Interviewer: What is the target?

Designer: An Rrf2 family transcriptional regulator from an Anaerolineae bacterium. Every structure and outcome here is computed rather than measured, so real binding may differ.

Interviewer: The target sequence is: MTYSLAFSQAIIVTLYVADKVEQGMFDFIPTTQLSDDLNMSPSSTSSILRRLNRAGLIETREGVKGGVRLAVPSADVTVLDIFDAIEQNKSLFQQNVKLRVTGQKPDRATKALVDVFSDAEAAMKARLQATTIEDLRAILNA

The starting 72-residue minibinder is: QLPEENNLRFAQMQRPFTPEEQAEGERLVGIVAEKRAVRKRAFDRRAPSEPERYDEFIAAFRELKRYLKSLA

Here is the predicted structure of the unmutated complex.
Amino acid sequence: MTYSLAFSQAIIVTLYVADKVEQGMFDFIPTTQLSDDLNMSPSSTSSILRRLNRAGLIETREGVKGGVRLAVPSADVTVLDIFDAIEQNKSLFQQNVKLRVTGQKPDRATKALVDVFSDAEAAMKARLQATTIEDLRAILNA
Amino acid sequence: QLPEENNLRFAQMQRPFTPEEQAEGERLVGIVAEKRAVRKRAFDRRAPSEPERYDEFIAAFRELKRYLKSLA
């Protein structure tokens, strides 16, 4: 498993930001309020927000009424979008298996392993694609 | 992280792109980046054009997402 706590935290951050702005409590949520309410360190919060911003999922505003909010509608943000923003192309499995021996059996074994891992990763990503932040918000507000 | 690499690796791609897929993906990424920047400037200046720039950005974002999903 190469996926991090930061991925789970980023989902929660994105969901919290979406929910509070949609409720009309903030135009932009101050970063300190976000870290305090989610019990996250300022450095972890900043790191996650930077990655979400680079991915185009959140936007920031400076100044007294500044903070963060989603840059796109919550219905357009999938859990997979957040995965990509945080994990930055990390593979679930290391797939570069190279054998010193050559021949049909070693080559087929290497190919079969790569195929199994690729299929598993694709299935995981398909599931993450199926859930939006709006889906999660609907559960919270049910 | 590099905008082009990040956008071309939006979630659904674990195989090498074909040359055609690479070119179209890069085109769509460039449009999204441009529309986002234009919209951000309008937003920071509180320009009257900001809502139109936002709609253009969202449309570009959705088009990229549809294209990437179509490659799955």

Where does it sit?

Designer: Across target helices, strands and loops. From binder helix 2, R36, R39 and K40 make polar contacts between target N53 and T60, while F43 rests on target F28, R61 and R69. From helix 3, F57, I58 and F61 gather around target V72, and R62 and K65 pair with target D76 and D81.

Interviewer: What does L2F do to the binder?

Designer: This mutant is predicted to bind better and becomes the current lead. Leucine, in the N-terminal loop, has no consistent partner, whereas phenylalanine lies against target N96. The larger ring may offer more contact surface, though the pose also shifts, and binder R36 gains packing against target N53.

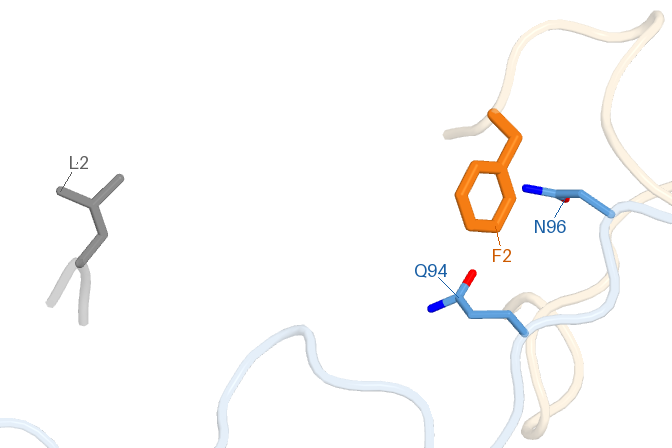
L2F near target Q94 and N96, with the old binder overlaid on the new pose, the old side chain gray, the new one orange and target residues blue. In every panel, a dashed line is a polar contact in that particular model; the discussion ignores those that don't recur across predictions.

Interviewer: And adding E5Y+R36N+K65Y?

Designer: It is expected to be a much weaker binder, and cannot be placed reliably. In the current lead, R36 hydrogen-bonds to the target backbone at N53 and I58, K65 forms a salt bridge with target D81, and E5 has no stable contact. Losing two long, positive side chains is a plausible cause, but their effects aren't separated.

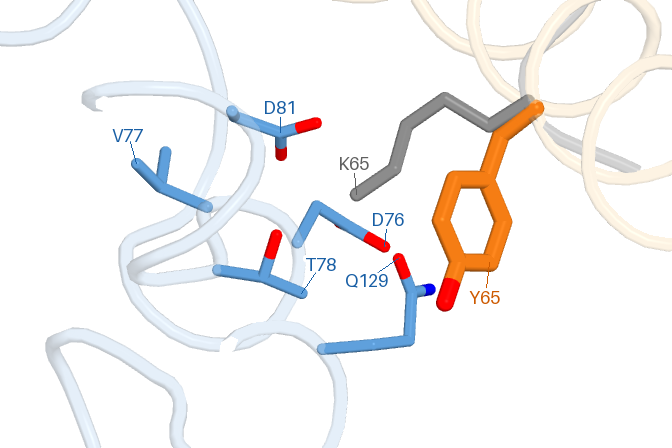
K65Y overlaid on the earlier pose, near target D76 and D81.

Interviewer: What about L8V+M13A+F61V?

Designer: It is predicted to bind far worse, again without a dependable pose. Binder L8 has no regular partner, but M13 in helix 1 touches target F117 and S118, and F61 covers target L57, V72 and D76. All the replacements are smaller, so lost packing may be responsible.

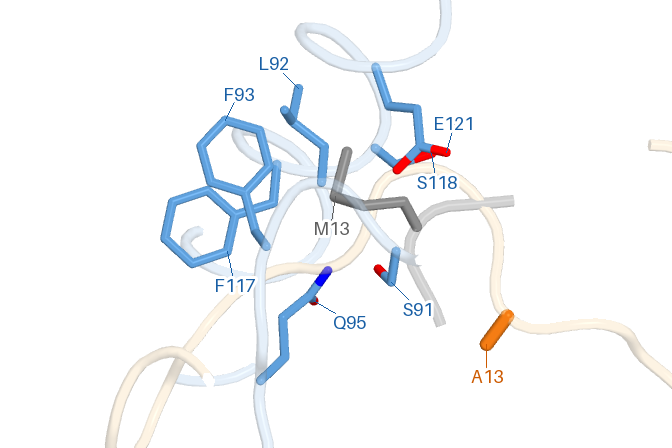
M13A overlaid on the earlier pose, near target F117 and S118.

Interviewer: How does N7H+M13V+R46D fare?

Designer: A stronger binder is expected, and all three mutations enter the current lead. None of the new residues steadily touches the target, and position 13 gives up target F117 and S118. The pose shifts, bringing binder A11 against target L80 and F83, with a backbone hydrogen bond to target D84. That repositioning may explain the gain, but no single mutation can be credited.

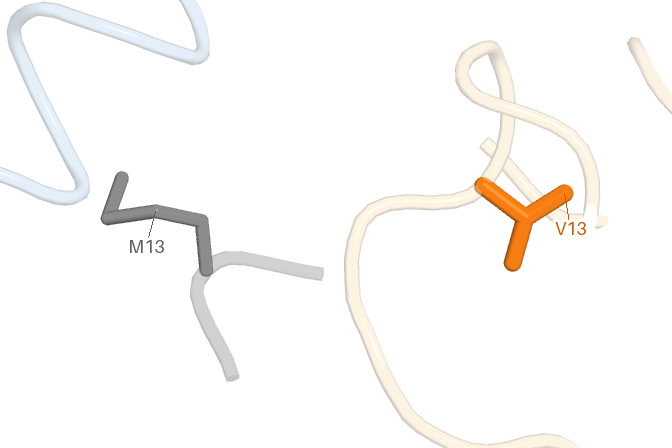
M13V, with the old binder overlaid on the new pose and no target residue close enough to draw.

Interviewer: What happens with F10H+F43I+F61R?

Designer: It is predicted to bind worse. Binder position 10 loses a faint contact with target D84. I43 keeps target F28 but trades R69 for E59 and R61, while the new binder arginine keeps target V72 and loses D76. The pose moves and binder A11 disengages. A charge beside nonpolar V72 may be part of the cost.

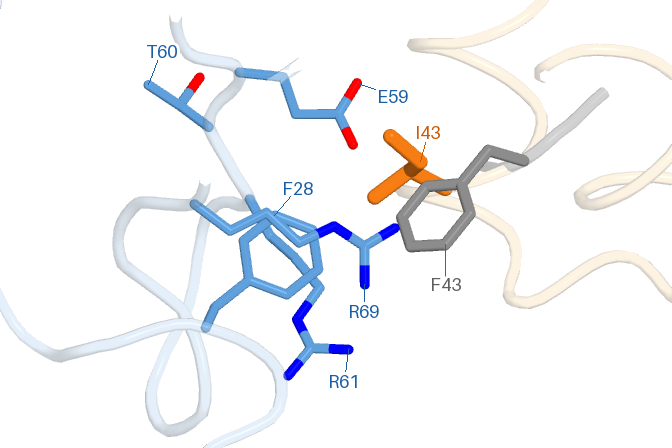
F43I beside target F28, E59, R61 and R69.

Interviewer: And F10R+R39Y+F61L?

Designer: That should be a far weaker binder, according to the prediction. R10 gains salt bridges with target D81 and D84, and Y39 replaces a salt bridge to target E59 with hydrogen bonds to E59 and R69. But L61 only grazes target V72, and binder A11 loses its contacts as the pose shifts. The new polar bonds apparently cannot make up for lost packing.

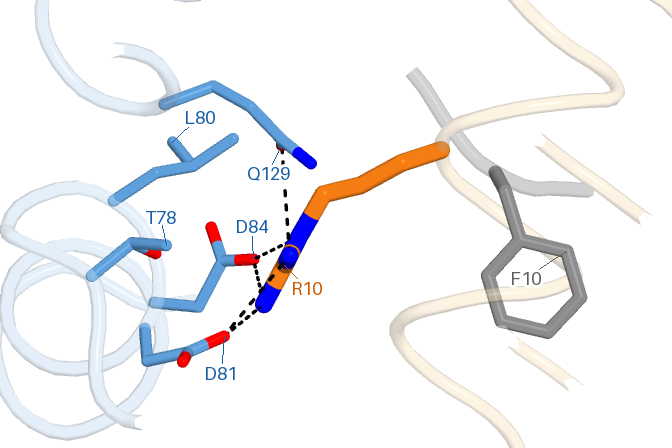
F10R near target L80, D81, D84 and Q129, with the old binder overlaid on the new pose.

Interviewer: What does R36H do alone?

Designer: The mutant is predicted to bind worse. Histidine still hydrogen-bonds to target N53 and rests on G56 and E59, but arginine's bonds to the target backbone disappear. The shorter side chain probably cannot reach the same carbonyls. Binder Q14 and I58 also lose contact with target K125 and P73, respectively.

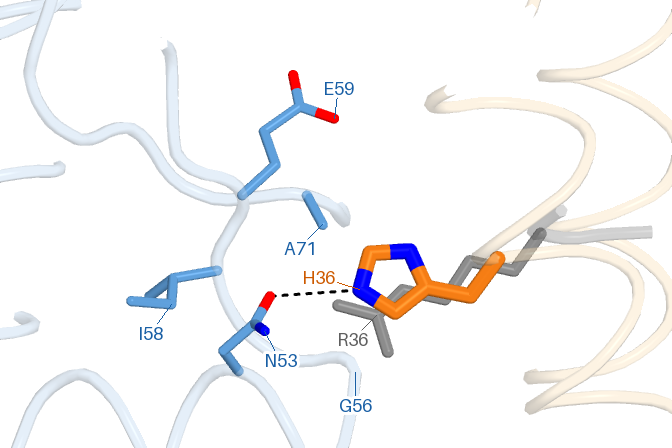
R36H among target N53, G56, I58 and E59.

Interviewer: And P3I?

Designer: It is expected to be a weaker binder, so the current lead keeps proline. Neither residue at this helix 1 position holds a contact with the target, leaving the result unexplained.

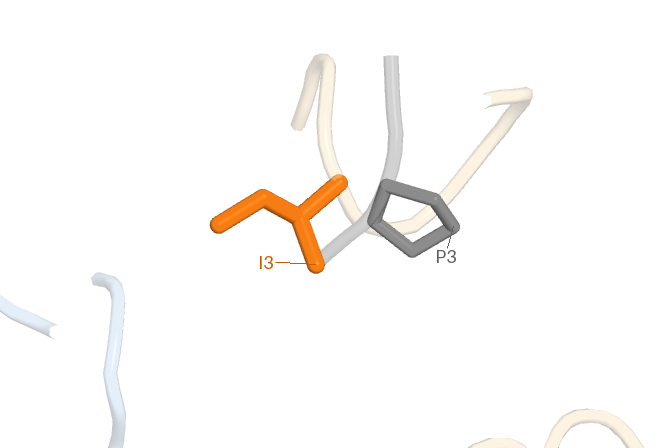
P3I, with no target residue close enough to draw.

Interviewer: What about F61L by itself?

Designer: It is predicted to bind far worse. Phenylalanine lies against target V72 and D76, while leucine scarcely reaches V72. The pose shifts, and binder A11 leaves target L80, F83 and D84. Since leucine is also hydrophobic, the ring's size and flat shape seem to matter. This mutation could also account for much of the loss in F10R+R39Y+F61L.

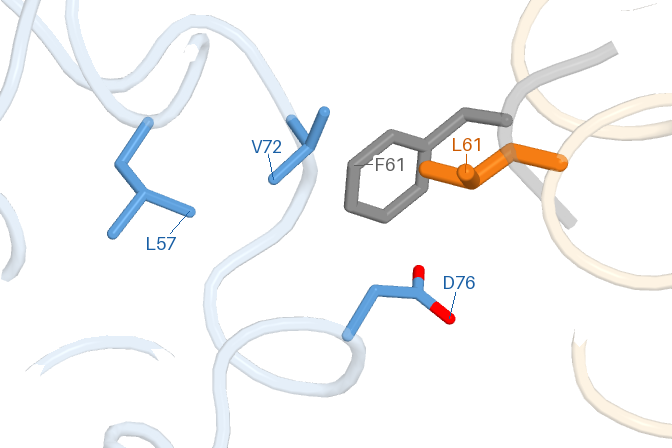
F61L beside target L57, V72 and D76.

Interviewer: How does R36Y+F43M+F61K compare?

Designer: A much weaker binder is expected, with no trustworthy placement. It removes the arginine that bonds to the target backbone, the ring on target F28 and R69, and the ring on target V72. The single mutations at binder positions 36 and 61 suggest that both contribute, while methionine's effect is unknown.

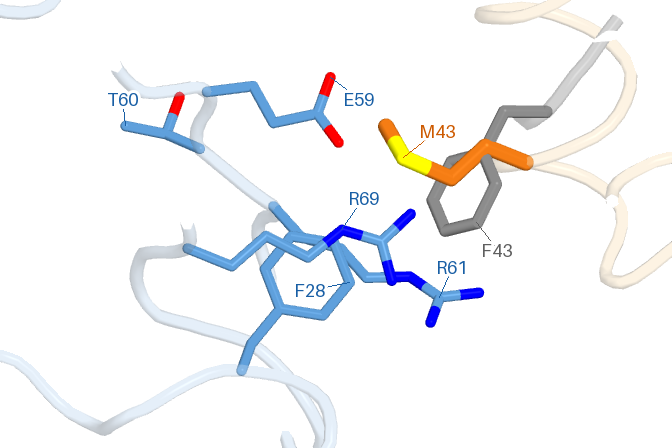
F43M near target F28, R61 and R69.

Interviewer: And K40E+F43P+Y54E?

Designer: This one is predicted to bind far worse, and its pose is uncertain. In the current lead, K40 donates a hydrogen bond to the backbone of target T60, which glutamate's side chain cannot do. Proline removes the ring on target F28 and may distort helix 2. Y54E puts a charge where tyrosine brushes nonpolar target A71, V72 and P73. Any of these could hurt.

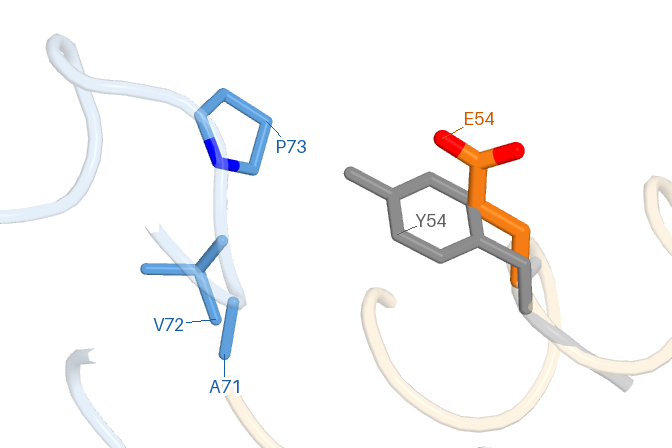
Y54E overlaid on the earlier pose, near target A71, V72 and P73.

Interviewer: What does I58H do?

Designer: It is expected to be a weaker binder. Histidine keeps isoleucine's contacts with target V72 and P73 and adds a hydrogen bond to D76, but binder F61 loses its packing on that aspartate. A polar ring may suit this nonpolar patch less well, or disturb its neighbour.

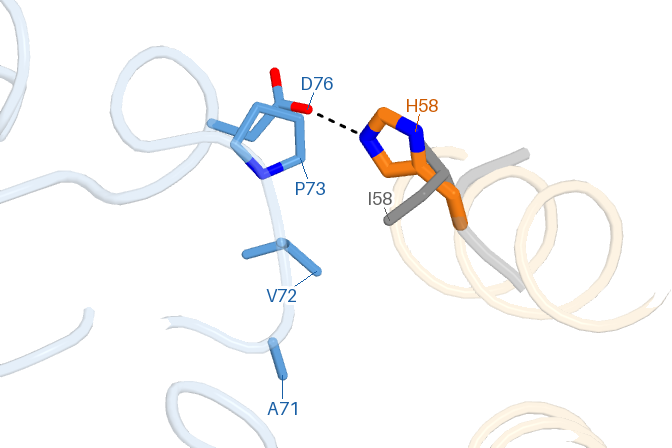
I58H beside target V72, P73 and D76.

Interviewer: What about P3I+V13E+R39H?

Designer: It is predicted to bind far better and becomes the current lead. The pose shifts, engaging two previously idle helix 1 positions. I3 nestles against target A55, L57 and D81, with a backbone-to-backbone hydrogen bond to A55, and E13 forms a salt bridge with target K125. H39 gives up the salt bridge to target E59, but may relieve repulsion from target R69. Binder F2 gains target A55 and G56, and binder N6 gains target D84, while A11 lets go. Since P3I alone is unfavorable, its value appears to depend on the accompanying mutations.

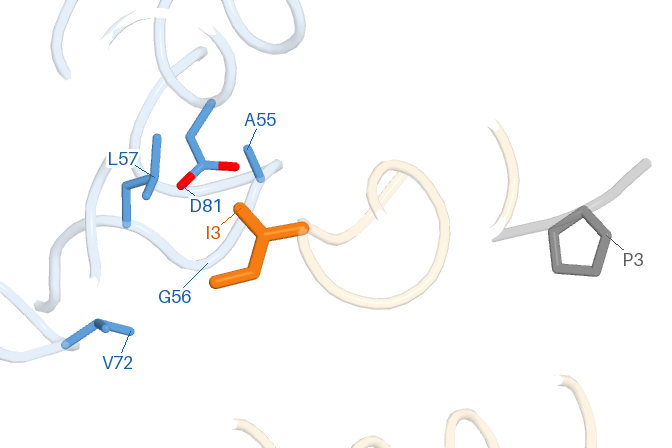
P3I near target A55, L57 and D81, with the old binder overlaid on the new pose.

Interviewer: How does F10M+F43Y+Y54M fare?

Designer: A far weaker binder is expected. Binder F10 now spans target L80, K125 and Q129, and methionine retains only L80. Y43 loses target T60 and the backbone hydrogen bond to target R61, while M54 keeps target A71. The pose changes, also breaking binder E13's salt bridge. Helix 1 seems to lose its seating, though the responsible mutation is unclear.

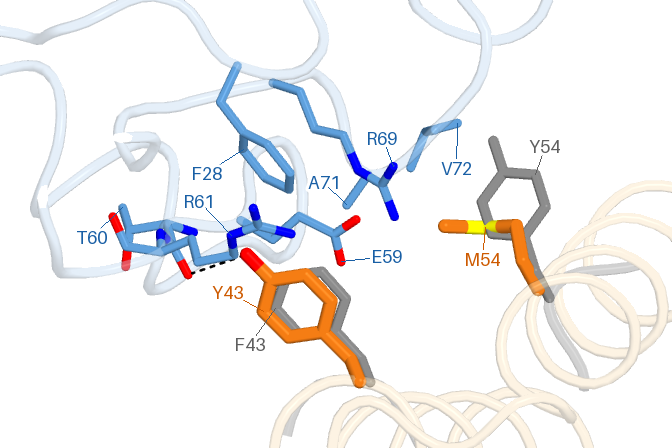
F43Y+Y54M near target F28, T60, R61 and A71.

Interviewer: And F2D+H7Y+F10N?

Designer: It is predicted to bind much worse. F2 covers target R54, A55 and G56, whereas aspartate only skims R54 and A55. Y7 preserves histidine's hydrogen bond to target D81. N10 exchanges broad packing for a hydrogen bond to target D84, and binder I3 loses packing on target A55. Replacing two rings with small polar groups is the likeliest cost.

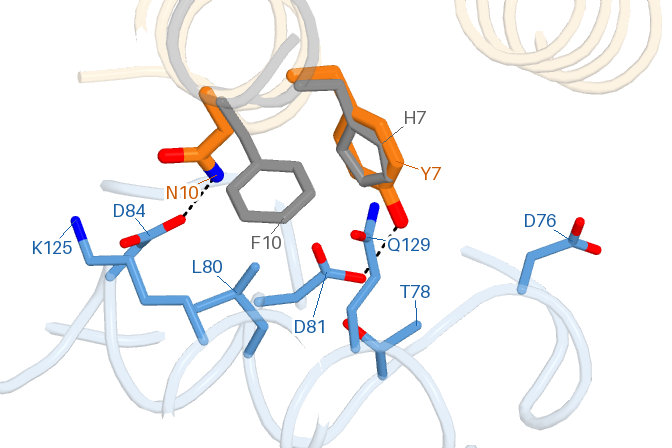
H7Y+F10N near target L80, D81, D84 and K125.

Interviewer: What happens with I3P+N6R+H39Y?

Designer: It is expected to be a weaker binder, so the current lead stands. R6 expands on asparagine's contact with target D84, forming salt bridges with D81 and D84. Y39 hydrogen-bonds to target E59 and R69, where histidine hardly meets E59. However, P3 touches only target G56, and binder E13 loses its salt bridge. Those losses may outweigh the added bonds.

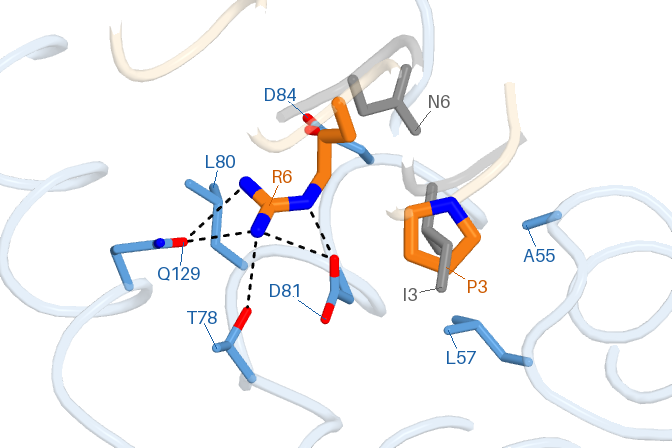
I3P+N6R near target A55, L57, D81 and D84.

Interviewer: Which design is best overall?

Designer: The one carrying L2F+P3I+N7H+M13E+R39H+R46D, which is predicted to bind far better than the start, with a confidently modelled interface. Its sequence is: QFIEENHLRFAQEQRPFTPEEQAEGERLVGIVAEKRAVHKRAFDRDAPSEPERYDEFIAAFRELKRYLKSLA

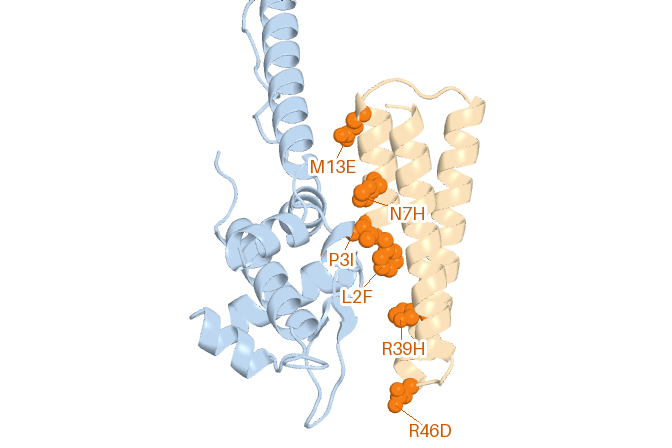
The whole final complex, with the target pale blue, the binder pale orange and side chains that differ from the start as orange spheres.

Interviewer: So what does this target want from a binder?

Designer: The predictions favor nonpolar packing bordered by complementary charges. The clearest preferences are phenylalanine over leucine at binder position 61 and isoleucine over histidine at 58, both against target V72, and arginine over histidine at 36, reaching the target backbone.

Evidence from combined mutations is less direct. It favors phenylalanine at binder positions 2, 10 and 43, facing target A55, L80 and F28 respectively, and a hydrophobic I3 when accompanied by E13 and H39. In the final model, binder E13, D46 and E50 pair with target K125, R61 and R69, while binder R62 and K65 pair with target D76.

The predictions argue against shrinking those aromatic residues, putting polar or charged groups on the target's V72 patch, and trading established packing for extra hydrogen bonds or salt bridges.